The target is a Knr4/Smi1-like domain-containing protein from an unclassified Variovorax, and the sequence shown may cover just one domain of it.

Target sequence: MNLEDPFRAVEEWSGCAISQPLRALLSSLGDTTVGDLAHFYAPVDLLERNETYETRTYCPGWLTIGDDGGGSAIVVAPDRWPTAVYLVGHGSMSRADFVEVAEDLREWISSDCSCRFPR

The binding site spans two helical stretches, Q20 to L29 and R106 to S111, together with strand residues D31, T32 and V34 and loop residues G30, G35 and D112. The binder is a nanobody of 125 residues, numbered sequentially along its chain.

Starting design: EVQLQASGGGFVQPGGSLRLSCAASGYDLEYLSVGWFRQAPGKEREFVSAISDDPGGTTYYADSVKGRFTISRDNSKNTVYLQMNSLRAEDTATYYCAPILVKRYIGSVEGVKYWGQGTQVTVSS

This is the structural model for those sequences.
């Protein structure tokens, strides 16, 4: 086991694969804020953050990769690429309450994480 | 955190050539835009060149290096290169590579979160 690979720890915990493009993107971002709203977690923090928000329990198949600084998690389907971006309140974490804010995580980041709220 | 490793610097005469390499371990550079930057003694860091992560691999160059420097990507080696030809004394600097994640920072140093160790290029007769 490679104990220096934080993505492997998350994969083992969640049972979900994390795509190679997502790994590259999250590693390059690190612990950072893009635009006004989107705070992304460093890979070494992903397991602890997802344990804290109980992502596996409330929205299995999803991964929390950040937050908006205002009580919502940023979640994606980690085994897909491109992957759409959703917000959900930390008090819910339920798939039924997901709000799509971008169709493509990479393009969202490239465009300074500008928000678009579906109806 | 992510720091890209620049290497391949050295001592070279004016008119000479060097090729710099930018590598990462633990993740694939093909999914990232990569920029080259440099800092000469007593000067601020400046943008040199970039290659985008789009399928066409769009390239960008500072005016001072256009026609002399070529950026390229070899995904099989997980490496981005900067081929520097027709080197001049004013190209003497420490060279750095870093990912570029937001389009408006192409051509700028503002988006660089972490400066790794650079590689020294010295152009002198």
């Amino acid at each position: 086991m490679n104990l220096e690979d934080p993505f492997r720890a998350v994969e083992e915990w969640s049972g979900c694969a994390i795509s190679q493009p997502l790994r590259a993107l999250l590693s390059s971002l690190g612990d950072t804020t893009v635009g006004d709203l989107a705070h992304f977690y460093a890979p070494v923090d992903l397991l602890e953050r997802n344990e804290t928000y109980e992502t596996r329990t409330y929205c299995p198949g999803w991964l929390t990769i950040g937050d908006d600084g205002g009580g919502s998690a940023i979640v994606v389907a980690p085994d897909r690429w491109p992957t759409a971006v959703y917000l959900v309140g930390h008090g819910s974490m339920s798939r039924a309450d997901f709000v799509e804010v971008a169709e493509d995580l990479r393009e969202w980041i490239s465009s300074d994480c500008s928000c678009r709220f579906p109806r | 955190e992510v720091q890209l490793q620049a290497s391949g610097g050295g001592f070279v005469q004016p008119g000479g050539s060097l090729r710099l390499s930018c590598a990462a371990s633990g993740y694939d550079l093909e999914y990232l835009s990569v920029g080259w930057f440099r800092q000469a003694p007593g000067k601020e860091r400046e943008f040199v060149s970039a290659i985008s992560d789009d399928p066409g691999g769009t390239t960008y160059y500072a005016d001072s290096v256009k026609g002399r420097f070529t950026i390229s990507r070899d995904n099989s080696k997980n490496t981005v290169y900067l081929q520097m030809n027709s080197l001049r004394a004013e190209d003497t600097a420490t060279y750095y590579c870093a990912p570029i994640l937001v389009k408006r920072y192409i051509g700028s140093v503002e988006g660089v979160k972490y400066w790794g160790q650079g590689t020294q290029v010295t152009v002198s007769s």

At the start, the binder's CDR1 lies against the first helical stretch, and D53 in CDR2 forms a salt bridge with target R106. CDR3 runs from target S28 and L29 across to the acidic E107 and D112. All structures and outcomes here are computed, and none of these binders has been made or tested. Each trial mutates the current lead, initially the starting design, and is compared with it.

## Trial 1

Q: What does D28T+L101V, in CDR1 and CDR3 respectively, do to the starting design?

A: It is predicted to weaken binding, so the starting design stays. Binder D28 only grazes target Q20 and A24, whereas L101 rests on target S28 and L29 and makes a backbone hydrogen bond to R106. The variant cannot be placed reliably on the target. Valine is shorter and branches next to the backbone, which may suit this spot poorly, but the two mutations cannot be judged separately.

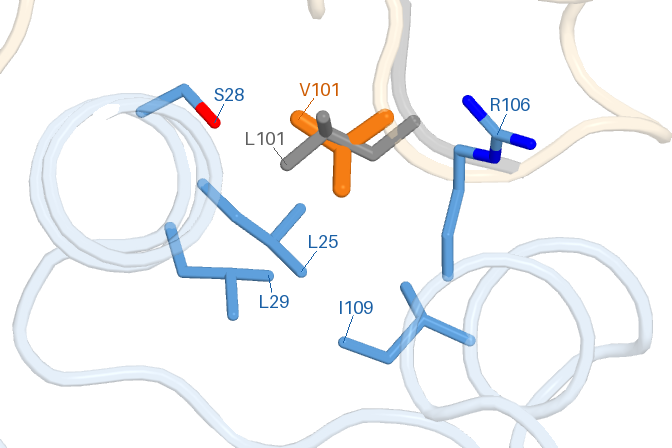
L101V near target S28, L29 and R106, with the old side chain in gray, the new one in orange and target residues in blue. These views use one predicted model apiece and draw its polar contacts as dashes; the text goes by what most predictions agree on, which may be fewer bonds.

## Trial 2

Q: How does Y27Q in CDR1 fare?

A: The variant is a poorer predicted binder and is dropped. Binder Y27 lays its ring against target A24 and S27, and with glutamine there is no trustworthy pose. Those small helix residues probably leave a shallow surface that a broad ring covers better than a flexible polar chain.

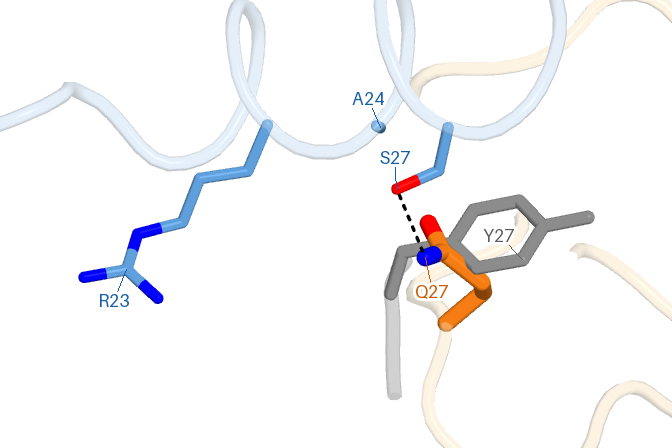
Y27Q beside target R23, A24 and S27.

## Trial 3

Q: What follows from L101N+V102Q, two adjacent mutations in CDR3?

A: The pair is predicted to strengthen binding greatly and becomes the current lead. Binder N101 keeps the leucine's contact with target L29 and gives up its backbone bond to R106, but hydrogen bonds to both the side chain and backbone of S28. Where V102 merely leaned on target D112, Q102 hydrogen bonds to it and reaches target V34. Binder D53 also gains packing against R106.

Both amides appear to supply partners for polar target groups that the hydrocarbon side chains could only cover. How the gain divides between them is unknown.

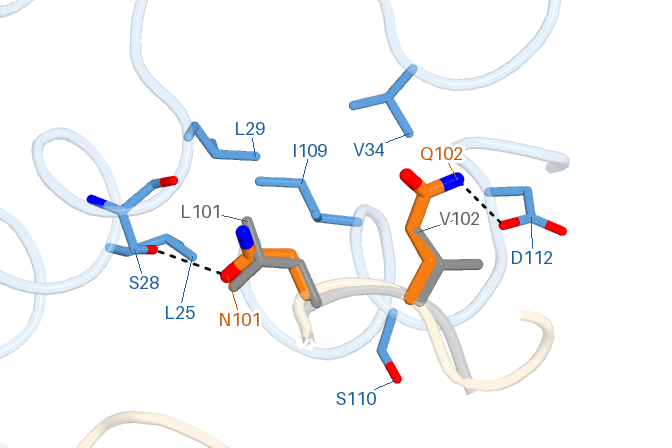
L101N+V102Q among target S28, L29, V34 and D112.

## Trial 4

Q: Further along CDR3, what is the effect of K103R+R104Y?

A: The calculation strongly disfavors it, and the lead is unchanged. In the lead, binder K103 touches target S110 and shares a backbone-to-backbone hydrogen bond with it, while R104 lies against target D112 in a salt bridge. No dependable complex emerges for the variant. Tyrosine cannot replace that charge pair, a plausible cause, although this trial alone cannot assign blame.

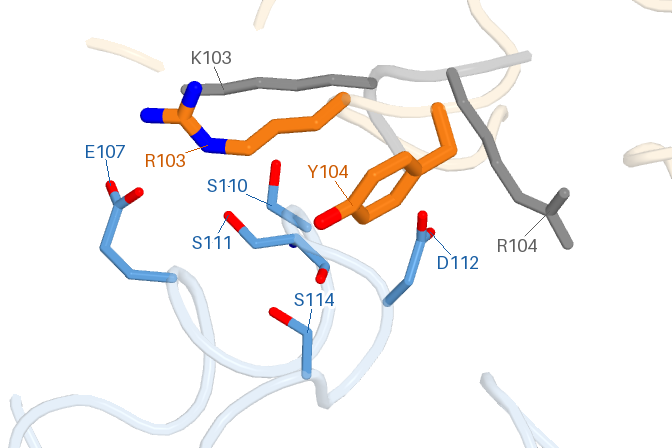
K103R+R104Y laid onto the earlier pose, near target E107, S110, S111 and D112.

## Trial 5

Q: What happens with K103R alone?

A: This is a better predicted binder, and it takes over as the current lead. Binder R103 preserves both of the lysine's contacts with target S110 and adds a hydrogen bond to S111. It also forms a salt bridge with E107, which the lysine made in the starting design but not in the previous lead. Arginine's longer reach and multiple donors seem well matched to this cluster of acid and hydroxyl groups. The result points to R104Y as the damaging mutation in trial 4.

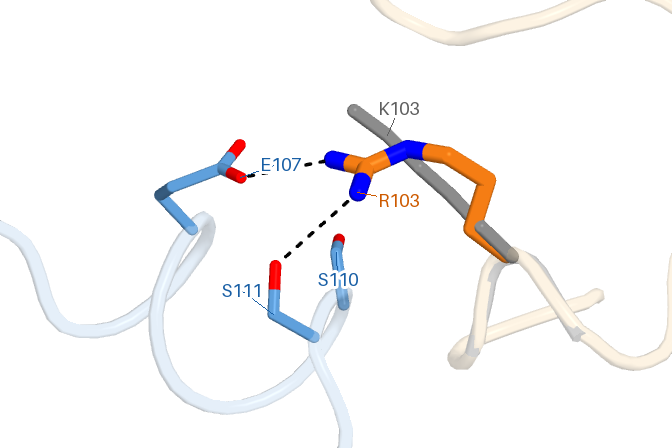
K103R with target E107, S110 and S111.

## Trial 6

Q: Does Y31F in CDR1 alter predicted binding?

A: It makes no appreciable difference, and tyrosine is retained. Either ring at binder position 31 sits against target Q20, P21 and A24. The ring evidently provides the contact, with little contribution from the hydroxyl.

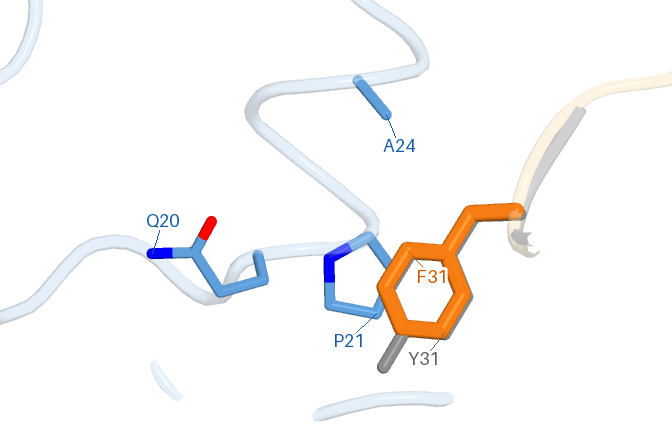
Y31F against target Q20, P21 and A24.

## Trial 7

Q: How does L32T+D53L, spanning CDR1 and CDR2, compare with the current lead?

A: It is far inferior by the score and is discarded. Binder L32 covers target A24 and S28, whereas T32 offers only a hydrogen bond to S28. Binder L53 touches target R106 and S110 and makes a backbone hydrogen bond to R106, but the aspartate's salt bridge is gone.

The binder also shifts. Its E30 now pairs with target R106 and its Y31 meets L25, while binder Y27, Y31 and P99 lose touch with target A24, Q20 and S28, respectively. The new contacts apparently fail to make up for the old arrangement, and either mutation could be responsible.

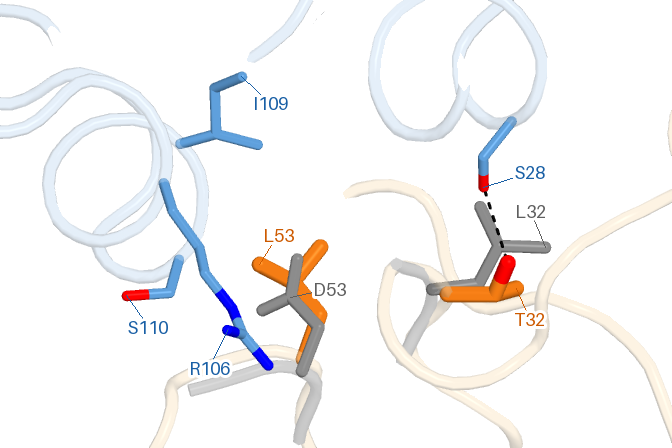
L32T+D53L near target S28, R106 and S110, with the old binder laid onto the new pose.

## Trial 8

Q: What comes of D28L in CDR1?

A: It is predicted to boost binding and is carried forward as the current lead. The binder's aspartate made only glancing contact here, but leucine settles against target Q20. A nonpolar side chain can cover the glutamine's methylene groups without the cost of stripping water from a charge, which may explain the gain. Elsewhere, binder R103 picks up another hydrogen bond to target S110.

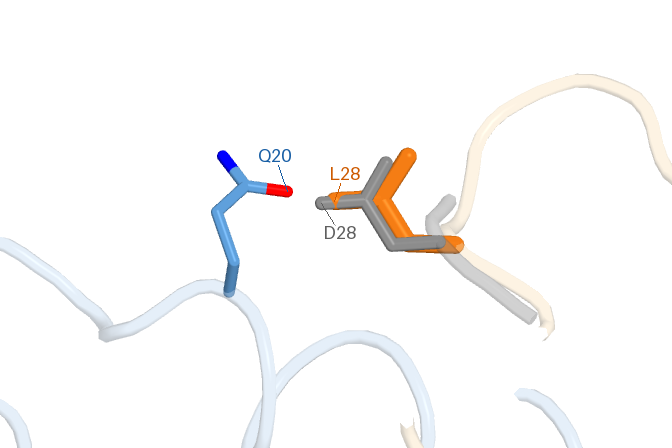
D28L next to target Q20.

## Trial 9

Q: What is the outcome of D53Y+R104Y, in CDR2 and CDR3?

A: The combination is predicted to diminish binding sharply, so the lead stands. It removes two salt bridges, binder D53 with target R106 and binder R104 with target D112, and the variant finds no convincing pose. This agrees with trials 4 and 7 in suggesting that these charge pairs matter, although neither position has been mutated alone.

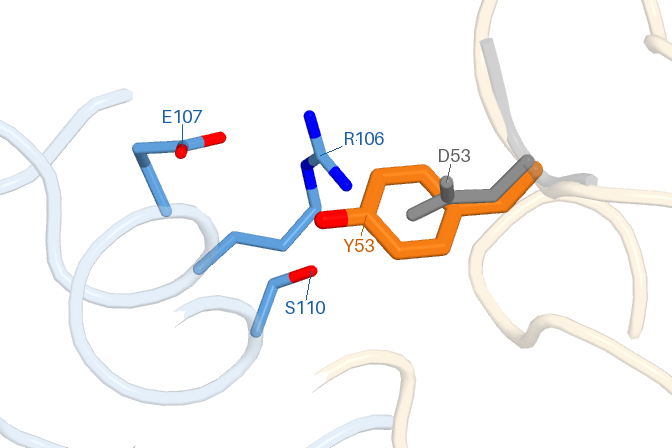
D53Y laid onto the earlier pose, near target R106, E107 and S110.

## Trial 10

Q: What results when the CDR1 and CDR2 mutations Y31F+G56D are combined?

A: Predicted binding is about the same, and neither is adopted. Binder F31 still meets target Q20 and P21, though it loses A24. Position 56 has no lasting contact with the target as either glycine or aspartate, so the added charge has no evident partner.

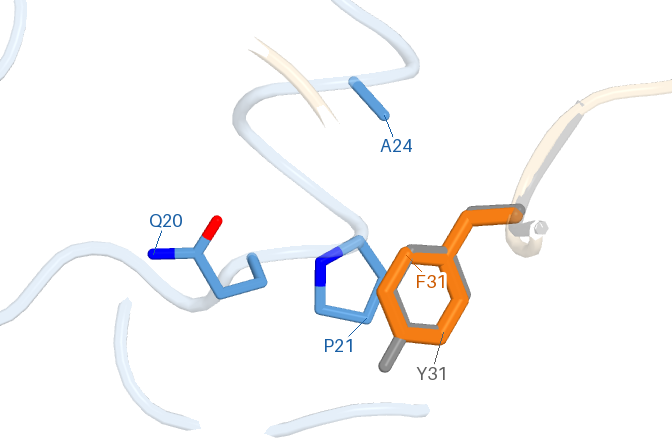
Y31F with target Q20, P21 and A24.

## Trial 11

Q: How does the design respond to G26A in CDR1?

A: The calculation shows no real preference, so glycine stays. Neither residue at binder position 26 engages the target consistently. The extra hydrogen bond from binder R103 to target S110 disappears, suggesting that this bond counts for little by itself.

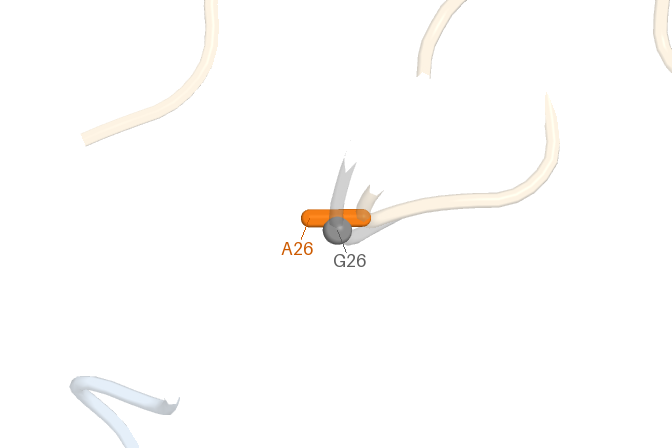
G26A, with no target residue close enough to be drawn.

## Trial 12

Q: What about V34I in the binder's CDR1?

A: The variant is level with the lead by the score and is not kept. Neither valine nor isoleucine holds a contact with the target, so the additional carbon adds nothing to the interface.

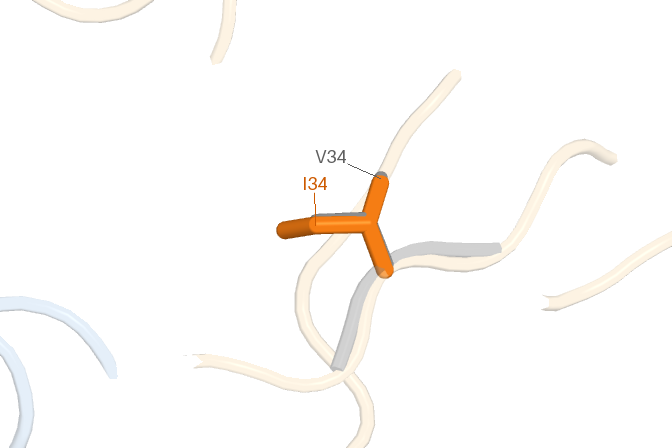
Binder mutation V34I, with no target residue near enough to show.

## Trial 13

Q: Where does Y31F+G107R, in CDR1 and CDR3, rank against the current lead?

A: It is a poorer predicted binder and is set aside. Binder F31 retains the ring contacts with target Q20, P21 and A24, and binder position 107 has no stable target contact before or after. R103 loses its extra bond to target S110, but that also happens without penalty in trial 11. The contacts do not explain this decline.

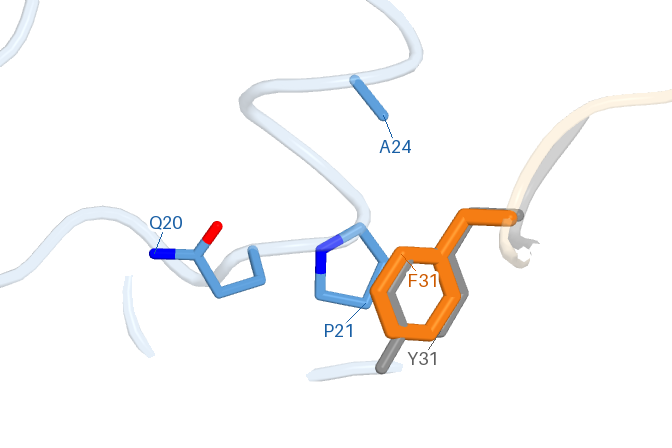
Y31F alongside target Q20, P21 and A24.

## Trial 14

Q: What does shortening a CDR3 side chain with Q102N do?

A: It is predicted to weaken binding severely, and glutamine remains. Binder N102 still hydrogen bonds to target D112, but it leaves target V34, lies against I109 and S110, and bonds to the I109 backbone. Binder N101 gains a bond to the target S28 backbone, and R104 touches S110.

Meanwhile, binder R103 loses its hydrogen bonds to target S110 and S111, including the one between backbones. The shorter amide seems to rearrange the loop at its neighbor's expense, so new contacts at the mutated residue can be a misleading guide.

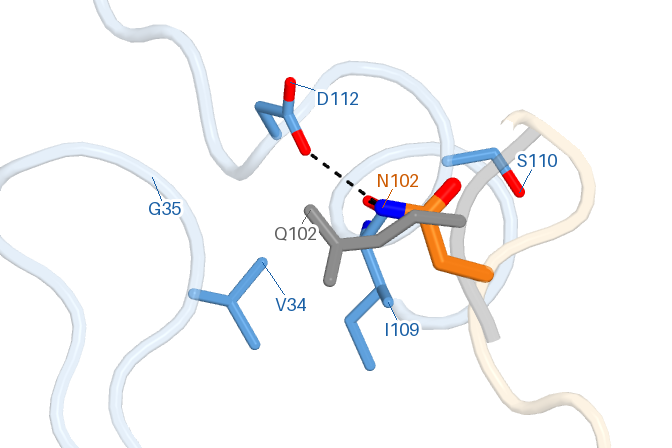
Q102N among target V34, I109, S110 and D112.

## Trial 15

Q: How does G56D in CDR2 perform by itself?

A: Predicted binding is essentially unchanged, and the lead is kept. As in trial 10, binder position 56 forms no persistent target contact with either residue, which fits its tolerance of a charge.

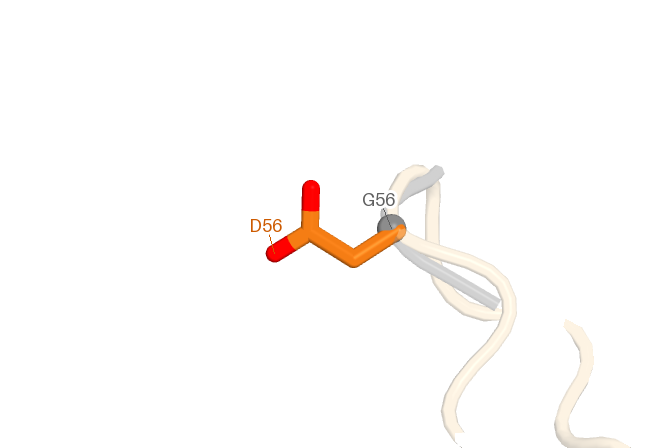
G56D, with no target residue within drawing range.

## Trial 16

Q: And what does G107R in CDR3 do on its own?

A: It is neither favored nor disfavored by the calculation, so glycine is retained. The binder's new arginine finds no steady partner on the target. Y31F is also neutral alone in an earlier lead, so the decline in trial 13 cannot be pinned on either mutation individually.

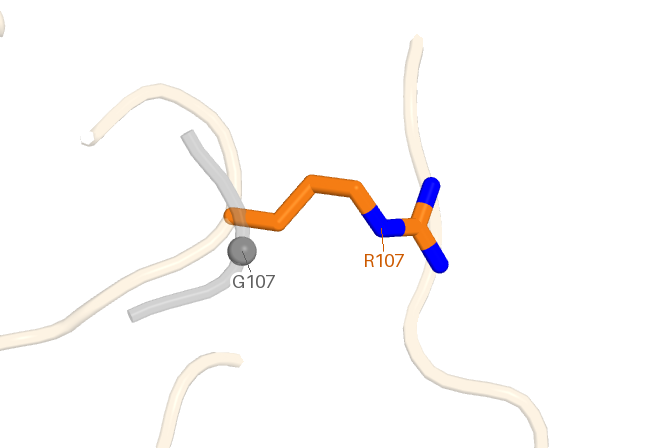
G107R, with no target residue close enough to appear.

## Trial 17

Q: What is the consequence of R103H in CDR3?

A: The variant is inferior by the score, and arginine stays. Binder H103 keeps only the backbone-to-backbone bond with target S110, losing the E107 salt bridge and the remaining contacts with S110 and S111. Histidine is shorter and mostly uncharged at neutral pH, so it probably cannot serve this cluster as arginine does.

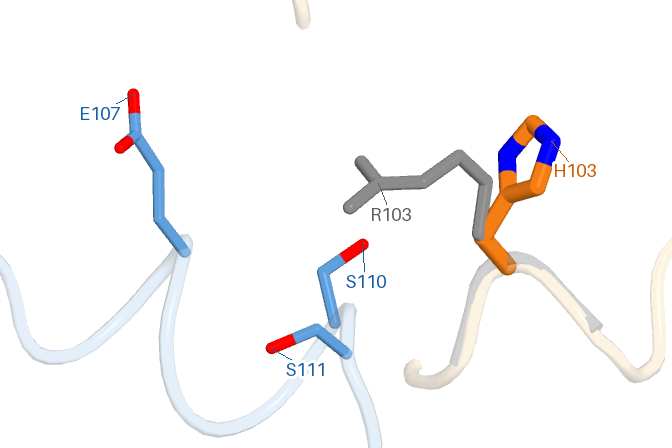
R103H near target E107, S110 and S111.

## The final design

The best design overall is the lead from trial 8, carrying D28L+L101N+V102Q+K103R. It is a far better predicted binder than the starting design, and its interface is modelled with confidence.

Final sequence: EVQLQASGGGFVQPGGSLRLSCAASGYLLEYLSVGWFRQAPGKEREFVSAISDDPGGTTYYADSVKGRFTISRDNSKNTVYLQMNSLRAEDTATYYCAPINQRRYIGSVEGVKYWGQGTQVTVSS

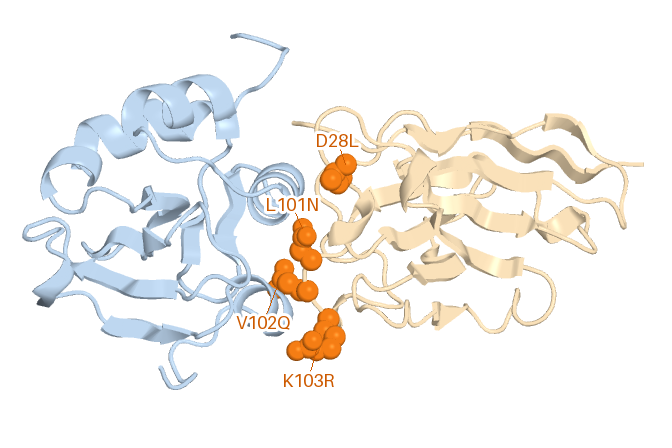
The final complex, with the target in pale blue, the binder in pale orange and side chains that differ from the start as orange spheres.

## What this target wants

Along the target helix from Q20 to S28, the predictions favor nonpolar cover from CDR1: tyrosine at binder position 27, leucine at 28 and an aromatic ring at 31. Binder L32 and P99 complete this patch, while K113 hydrogen bonds to the backbone of target D31.

In CDR3 they favor polar side chains of suitable length. Binder N101 bonds to target S28, Q102 spans target V34 and D112, and R103 engages target E107, S110 and S111. The salt bridges from binder D53 to target R106 and from binder R104 to target D112 look worth preserving, though that evidence comes from paired mutations.

The predictions argue against glutamine at binder position 27, histidine at 103, removal of either flanking salt bridge and, strongly, asparagine at 102. The mutations tried at binder positions 26, 34, 56 and 107, which make no steady contact with the target, bring no predicted gain.